A tyrosine on a strand, next to a greasy patch of phenylalanine and leucine, marks this site on a Crp/Fnr family transcriptional regulator from Chryseobacterium. The binder is a 69-residue minibinder. Every structure and outcome here is a prediction, and none rests on a binding measurement.

Target sequence: MISLKPNEYLFAENDAPLYYFQILTGKIKLANIKGNDGEFIQSFHHEGESVGEVFLFCKHHRYPASAVAMEECTVLRLGRYQFVQLLESDFQIQLGFLRNCAERTYYSYLFLNSLTSEDAAHQLLTVMTHLKENQDLSEKYAFKIPYTRRELASMTGLRIETVIRILKKLESEHVVKITRGRVYF

Starting binder: ESLEEKLLKFALTGDFARFYVSIVKANGLSPDDVETAVKAYKSYLRRVGGFDPSDFEAFVDLFKEELSQ

Backbone model:
């Protein structure tokens, strides 16, 4: 088990993918870091999620981005060889891993689809609507958005300032309700 | 809802649970760290949705029982 402090690297861009990583506590960003030009965040990964696992099977043998702790994290690690042996041992475990990969791919398609919109508010609404639909909730304000403004920005490709501005606009239009910083949709 | 219906729900979602449990077991965690792993799994399922949280408690009990020995 690995402990990470804020801003510590779990792995760096171009490192060889040698481990399966499973987050127990904390949050990790997958990002391309461009020095003085800032960063491009590909995704956020929370407790109960893995990070970097799909790259174990790519012929490139390189991580395309860095995994960086956003807070104090604890992470499980399994060596690539041990992970492959685990998958080979039980077909249901293989299906569980395939489901994990399928869900990640599905959310990547939702993100790409939101980028085709010319309207930033529509992009954010599309993501929030899909999240709510997964909860079988239909009533206004029944769904507490389980993501921060920064996380919503990453999921939509918007700047955080844009997300904040849009959420305030949506609140004024009675589309969302904001209570103690929590967004209800 | 009967115990049999809860076990059928477990079987329908068992491939991901089995994968996650296998990763946790492979790391040989302490009981406190297993509890943390169960909480992390619960948090993940709430984020992705797909089942009633009240049924999750029965699933967690079976999950912990599978891990305990």
């Amino acid at each position: 088990m690995i402990s990470l402090k804020p801003n510590e690297y779990l792995f760096a861009e171009n490192d060889a993918p040698l481990y399966y990583f499973q987050i127990l506590t904390g949050k990790i960003k997958l990002a391309n870091i461009k020095g003085n030009d800032g960063e491009f965040i590909q995704s956020f990964h929370h407790e109960g999620e893995s990070v970097g696992e799909v790259f174990l099977f790519c012929k490139h043998h390189r991580y395309p981005a860095s995994a960086v702790a956003m807070e104090e994290c604890t992470v499980l690690r399994l060596g690539r060889y041990q992970f492959v042996q685990l998958l080979e041992s039980d077909f249901q475990i293989q299906l569980g891993f395939l489901r994990n990969c399928a869900e990640r791919t599905y959310y990547s398609y939702l993100f790409l689809n939101s980028l085709t919109s010319e309207d930033a508010a529509h992009q954010l609404l599309t993501v929030m609507t899909h999240l709510k639909e997964n909860q079988d909730l239909s009533e206004k304000y029944a769904f507490k958005i389980p993501y921060t403004r920064r996380e919503l920005a990453s999921m939509t490709g918007l700047r955080i300032e844009t997300v904040i501005r849009i959420l305030k606009k949506l609140e004024s239009e009675h589309v969302v309700k904001i209570t103690r910083g929590r967004v209800y949709f | 809802e009967s115990l049999e219906e809860k076990l059928l729900k477990f079987a329908l979602t068992g491939d991901f649970a089995r994968f996650y449990v296998s990763i946790v077991k492979a790391n040989g965690l302490s009981p406190d760290d297993v509890e943390t792993a169960v909480k992390a799994y619960k948090s993940y399922l709430r984020r992705v949705g797909g089942f009633d949280p009240s049924d999750f408690e029965a699933f967690v009990d079976l999950f912990k029982e599978e891990l305990s020995q």

At the outset, the binder's first helix lies across the target's Tyr20, Phe83 and Leu86, while its second reaches an acidic loop carrying the target's Glu47 and Glu49. Each mutant is built on the running best, initially the starting binder, and its swaps carry forward only if it takes that place.

## Mutant 1

Q: After p.Tyr20Phe, p.Thr36Ile and p.Val48Gln, how well does this binder bind?

A: Probably less well than before. Binder Tyr20, in the first helix, rests against target Gln22 and Gly48, while Thr36 and Val48 in the second only graze the target. The mutant cannot be placed with confidence, and the loss cannot be assigned to any one swap.

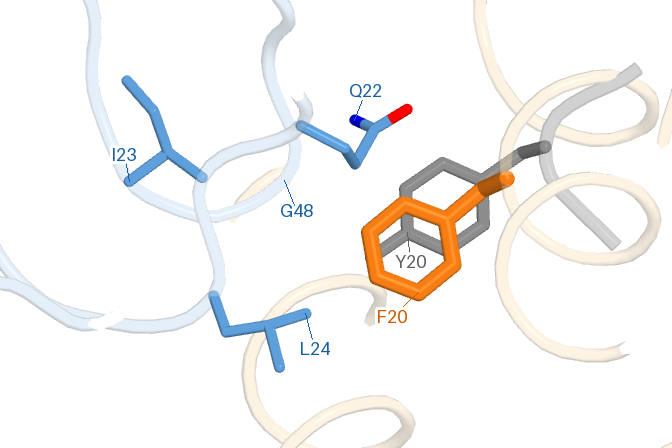
The p.Tyr20Phe swap near target Gln22, Leu24 and Gly48, with the old side chain gray, the new one orange and target residues blue. Throughout, dashed lines are the polar contacts of just the one model drawn; the description keeps to bonds found in a majority of the models.

## Mutant 2

Q: After p.Thr36Ile alone, does the binder bind the target more or less avidly?

A: Less avidly, the prediction suggests. Binder Thr36 brushes target Leu24 and Thr25, whereas isoleucine settles against Leu24. That looks like a sensible hydrophobic pairing, so the contacts do not explain the decline.

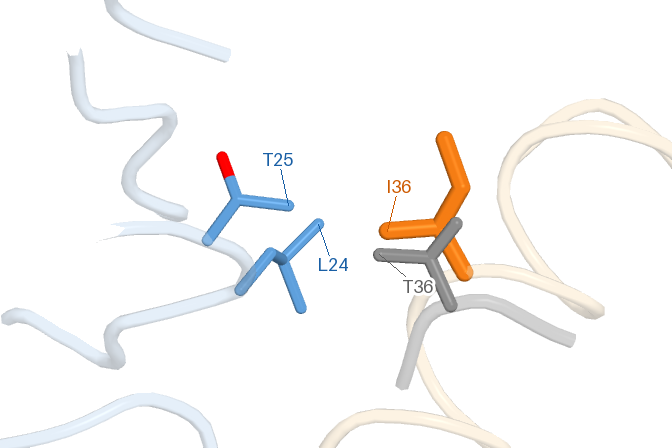
The p.Thr36Ile swap beside target Leu24 and Thr25.

## Mutant 3

Q: How does p.Arg47Gln affect this binder compared with the running best?

A: It probably underperforms by a wide margin. Binder Arg47, in the second helix, leans on target His46, hydrogen-bonds to the backbone of target Glu47 and forms salt bridges with Glu47 and Glu49. With glutamine, no reliable binding position emerges. The shorter, neutral side chain presumably cannot hold this acidic loop.

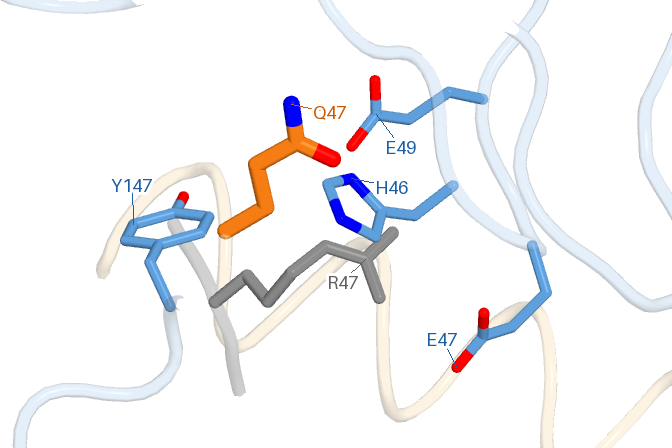
The p.Arg47Gln swap, overlaid on the earlier pose, near target His46, Glu47 and Glu49.

## Mutant 4

Q: If p.Ile23Val went into the binder, would the complex be more or less stable?

A: Less stable, as modelled. Binder Ile23, in the first helix, nestles among target Tyr20, Gln22, Phe83 and Leu86. Valine is a carbon smaller and leaves the docking uncertain. With the surrounding binder residues unchanged, it may fill this space too loosely.

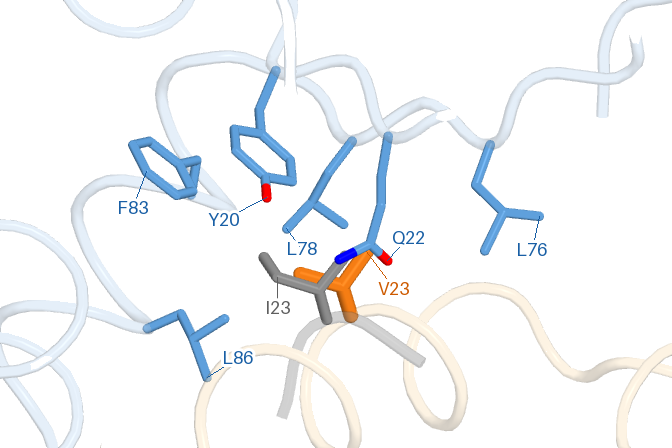
The p.Ile23Val swap among target Tyr20, Gln22, Phe83 and Leu86.

## Mutant 5

Q: After p.Phe19Leu, p.Ser22Gly and p.Ile23Val, how well does this binder bind?

A: Probably better than before, and it becomes the running best. Binder Phe19 meets target Tyr20, Phe83, Gly96 and Phe97; leucine keeps both phenylalanines and reaches Ile93. Binder Gly22 only skims target Leu86, where serine touched Leu86 and Ile93. Binder Val23 keeps target Tyr20 and Gln22 but gives up Phe83 and Leu86.

New hydrogen bonds link the binder's Tyr20 to target Gln22 through a backbone atom, and binder Asn27 to the backbone of target Arg77. Since valine alone fares worse, shrinking these neighbours together may let the helix seat differently, though no single swap can take the credit.

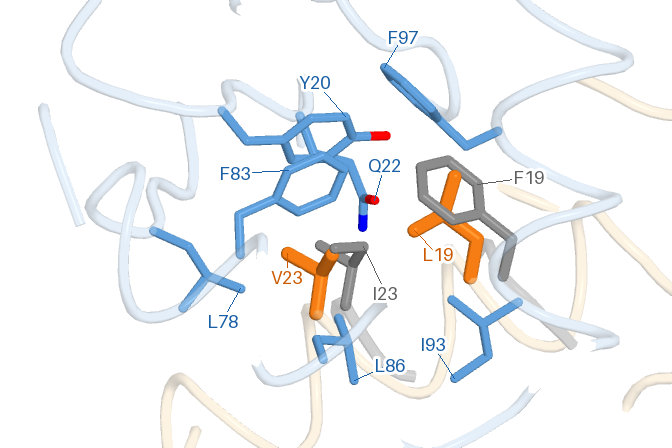
The p.Phe19Leu and p.Ile23Val swaps near target Tyr20, Gln22, Phe83, Ile93 and Phe97.

## Mutant 6

Q: After p.Arg47Gln on this new background, does the binder bind more or less avidly?

A: Far less avidly, by prediction. Binder Arg47 here retains its salt bridges to target Glu47 and Glu49 and adds a backbone hydrogen bond with target Gln135. Glutamine again leaves the complex poorly defined, suggesting that the reshaped first helix cannot make up for the lost arginine.

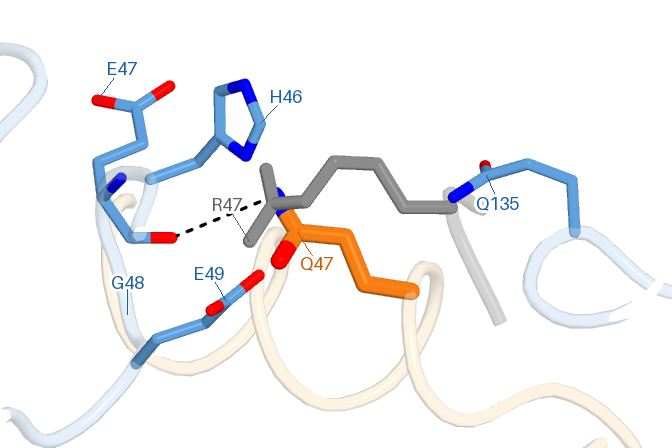
The p.Arg47Gln swap near target Glu47, Glu49 and Gln135.

## Mutant 7

Q: How do p.Arg18Leu, p.Asn27Arg and p.Leu29Phe affect this binder compared with the running best?

A: It probably underperforms badly. Binder Arg18 lies against target Gln92. Binder Asn27 and the loop residue Leu29 both touch target Leu76, with Asn27 also bonding to the backbone of target Arg77. The mutant finds no dependable fit. Crowding around Leu76 is one possible cause, but the swaps are not separated.

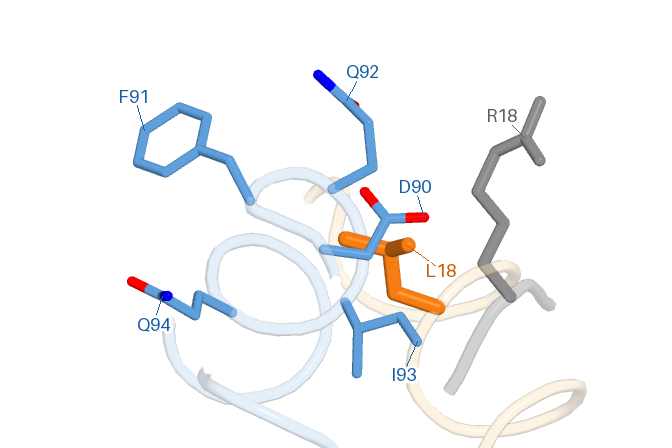
The p.Arg18Leu swap, overlaid on the earlier pose, near target Asp90, Gln92 and Ile93.

## Mutant 8

Q: If p.Ala11Leu, p.Arg18Tyr and p.Asn27Leu went in, would the complex be more or less stable?

A: Much less stable, in the model. Binder Ala11 has no lasting contact with the target, Arg18 touches target Gln92, and Asn27 bonds to the backbone of target Arg77. The new arrangement is unresolved. A leucine side chain cannot form that hydrogen bond, which may contribute, although positions 18 and 27 have again changed together.

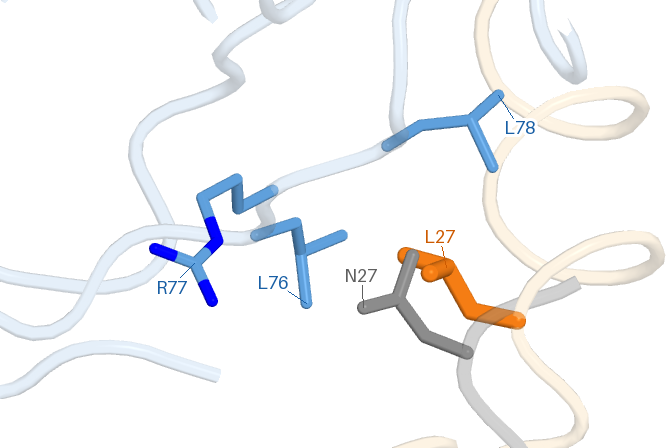
The p.Asn27Leu swap beside target Leu76, Arg77 and Leu78.

## Mutant 9

Q: After p.Tyr20Lys, p.Val23His and p.Tyr41Asn, how well does this binder bind?

A: Probably far less well than before. Binder Tyr20 covers target Gln22 and Gly48, binder Val23 meets target Tyr20 and Gln22, and binder Tyr41 just reaches target Gly48. No trustworthy placement results. Putting charged and polar groups into the middle of the interface plausibly costs more than it returns.

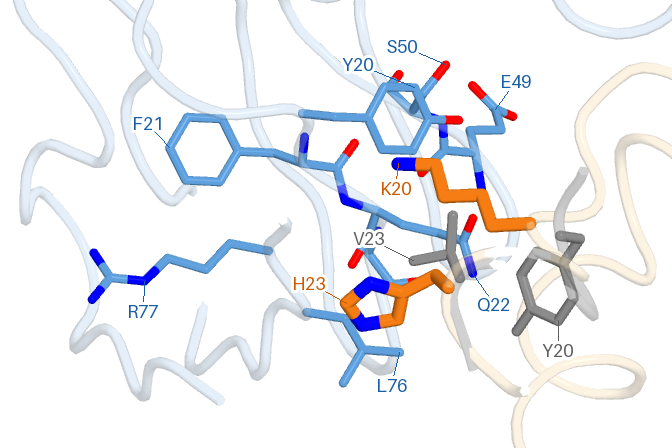
The p.Val23His and p.Tyr20Lys swaps, overlaid on the earlier pose, near target Tyr20, Gln22 and Leu76.

## Mutant 10

Q: After p.Tyr20Ser, p.Ala37Tyr and p.Val48Ile, does the binder bind more or less avidly?

A: Much less avidly, according to the computation. Binder Ser20 keeps none of the tyrosine's steady contacts. Binder Tyr37, replacing an alanine that grazed target Leu24, hydrogen-bonds to target Gln22 and lies against Leu24 and Leu76. Binder Ile48 stays as peripheral as valine.

Among other shifts, binder Phe16 loses target Asn100 and binder Arg18 loses target Gln92. A ring supplied from the second helix apparently does not replace the one removed from the first.

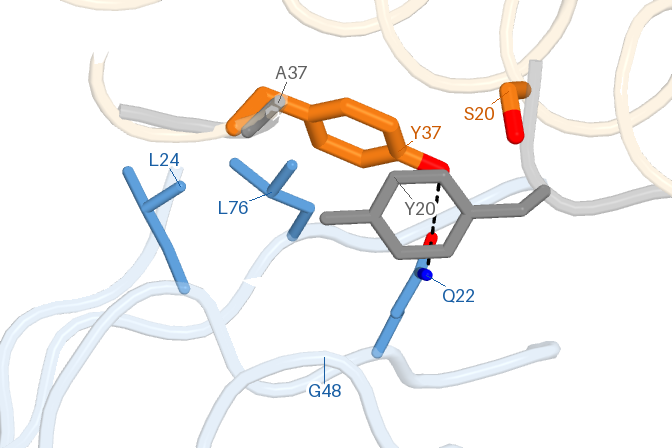
The p.Ala37Tyr and p.Tyr20Ser swaps near target Gln22, Leu24, Gly48 and Leu76.

## Mutant 11

Q: How do p.Leu19Gln, p.Ala26Arg and p.Arg47His affect this binder compared with the running best?

A: It probably falls far short. Binder Leu19 sits against target Phe83, Ile93 and Phe97, binder Ala26 against target Leu78, and binder Arg47 against the acidic loop. The mutant has no convincing bound position. Losing arginine could suffice, since histidine is short and mostly neutral, and polar groups facing greasy surfaces may add to the cost.

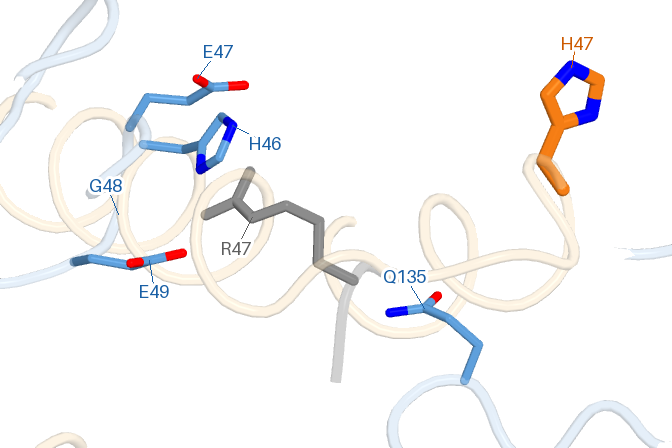
The p.Arg47His swap, overlaid on the earlier pose, near target Glu47, Glu49 and Gln135.

## Mutant 12

Q: If p.Asp15Met, p.Tyr20Thr and p.Gly50Lys went in, would the complex be more or less stable?

A: Far less stable, the model indicates. Binder Asp15 touches target Leu95, binder Tyr20 covers target Gln22 and Gly48, and binder Gly50, in a loop, skims target Asp136. The docking becomes uncertain. Like lysine and serine, threonine removes the ring at binder position 20, but each arrives with other swaps.

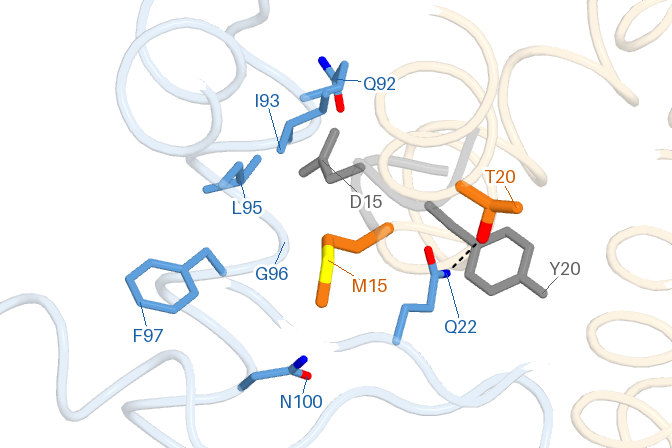
The p.Asp15Met and p.Tyr20Thr swaps near target Gln22, Leu95 and Gly96.

## Mutant 13

Q: After p.Phe16Ile, p.Arg18Ile and p.Tyr44Phe, how well does this binder bind?

A: Probably much less well than before. Binder Phe16 rests on target Asn100, Arg18 on target Gln92, and Tyr44 on target Gly48 and Glu49. The mutant cannot be positioned reliably. Branched isoleucines may suit the first helix poorly, or the tyrosine hydroxyl may matter near the acidic loop; the contacts do not decide.

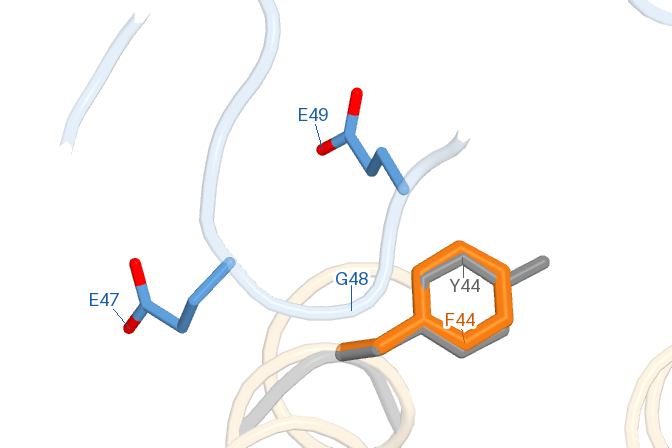
The p.Tyr44Phe swap beside target Glu47, Gly48 and Glu49.

## Mutant 14

Q: After p.Leu29Arg, p.Ser43Leu and p.Gly49Ser, does the binder bind more or less avidly?

A: Far less avidly, as predicted. Binder Leu29 touches target Leu76, Ser43 hydrogen-bonds to target Glu47, and Gly49 brushes target Asn134 and Gln135. No clear fit remains. The swaps put a charge against a leucine and a greasy group against a glutamate, and either mismatch could be responsible.

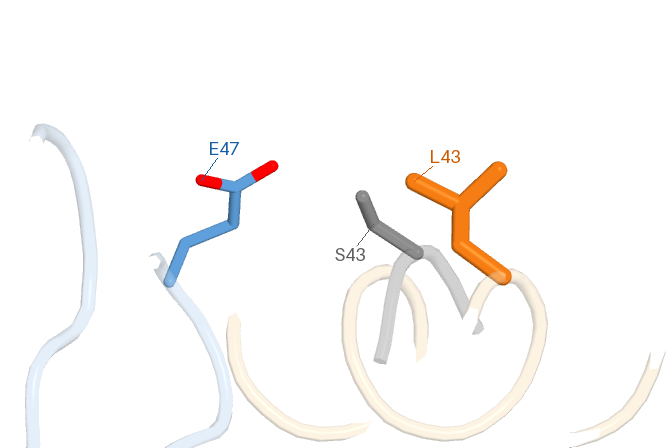
The p.Ser43Leu swap, overlaid on the earlier pose, beside target Glu47.

## Mutant 15

Q: How do p.Leu19Met, p.Asp33Glu and p.Ala40Val affect this binder compared with the running best?

A: It probably underperforms heavily. Binder Leu19 occupies the patch around target Phe83 and Phe97, Asp33 grazes target Met1 and Leu24, and Ala40 lies against target Glu47. Although the swaps look mild, the bound position is in doubt. Each adds length or bulk, so space may be tight, but the contacts identify no culprit.

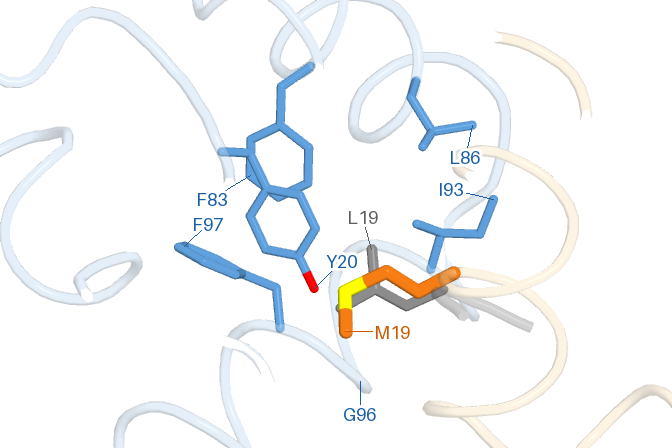
The p.Leu19Met swap among target Phe83, Ile93 and Phe97.

## Mutant 16

Q: If p.Leu12Ile, p.Leu19Ile and p.Ser43Asn went in, would the complex be more or less stable?

A: Less stable, by prediction. Binder Ile12 loses the leucine's contact with target Arg99. Binder Ile19 keeps target Ile93 and Phe97 but trades Phe83 for Tyr20. Binder Asn43 preserves the hydrogen bond to target Glu47, while the backbone bond involving binder Tyr20 and target Gln22 disappears. Side-chain shape in the first helix may matter as much as greasiness.

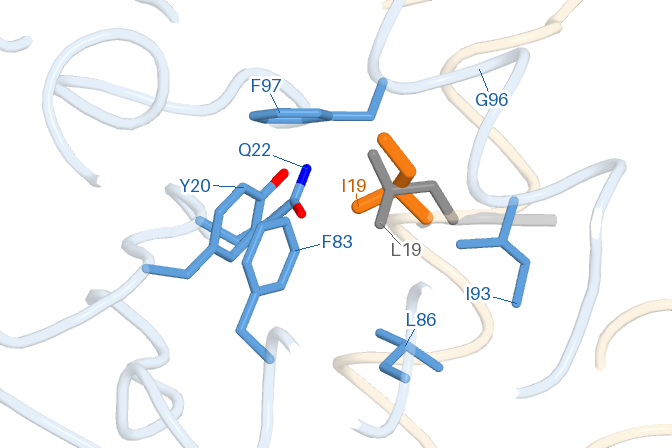
The p.Leu19Ile swap among target Tyr20, Phe83, Ile93 and Phe97.

## Mutant 17

Q: After p.Tyr20Phe alone, how well does this binder bind?

A: Probably far better than before, and it becomes the running best. Binder Phe20 keeps target Gln22 and Gly48 and adds Leu24, though the backbone hydrogen bond is lost. Binder Leu12 gains target Glu103, Phe16 gains target Gly48, and Val23 moves from target Gln22 to Leu76. Binder Tyr44 lets go of target Glu49.

Without a hydroxyl to bury, the ring may settle more comfortably beside the target's leucine. Mutant 1 carries the same swap, but on a different background and with p.Thr36Ile, which is unfavorable alone.

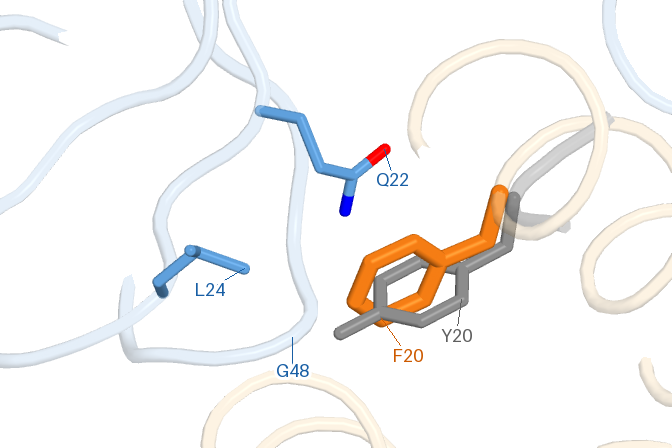
The p.Tyr20Phe swap against target Gln22, Leu24 and Gly48.

## What this target wants

The best design overall is mutant 17, which carries p.Phe19Leu, p.Tyr20Phe, p.Ser22Gly and p.Ile23Val and is predicted to bind far better than the starting binder.

Final binder: ESLEEKLLKFALTGDFARLFVGVVKANGLSPDDVETAVKAYKSYLRRVGGFDPSDFEAFVDLFKEELSQ

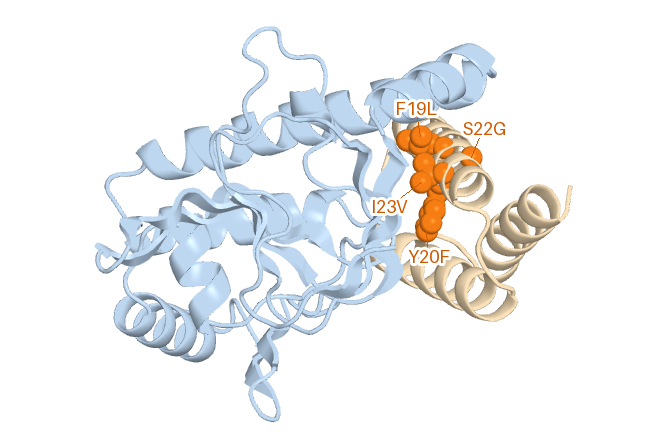
The final complex, with the target pale blue, the binder pale orange and side chains that differ from the start as orange spheres.

The predictions favor a hydrophobic first helix and a second helix that answers the acidic loop. Single swaps give the clearest evidence: phenylalanine at binder position 20, facing target Gln22, Leu24 and Gly48, and a long, positive arginine at 47, which ends up salt-bridged to target Glu49. Binder Leu19, Gly22 and Val23 are favored as a set, with the leucine against target Phe83, Ile93 and Phe97.

With less direct support, the predictions favor keeping binder Asn27 for the backbone of target Arg77, Leu29 for target Leu76, and a small hydrogen-bonding residue at 43 for target Glu47.

They disfavor replacing binder Arg47, adding isoleucine at 36, and trimming position 23 without its neighbours. Mutants with polar side chains at 19 or 23, or without a ring at 20, also fare poorly in the models, though always alongside other swaps.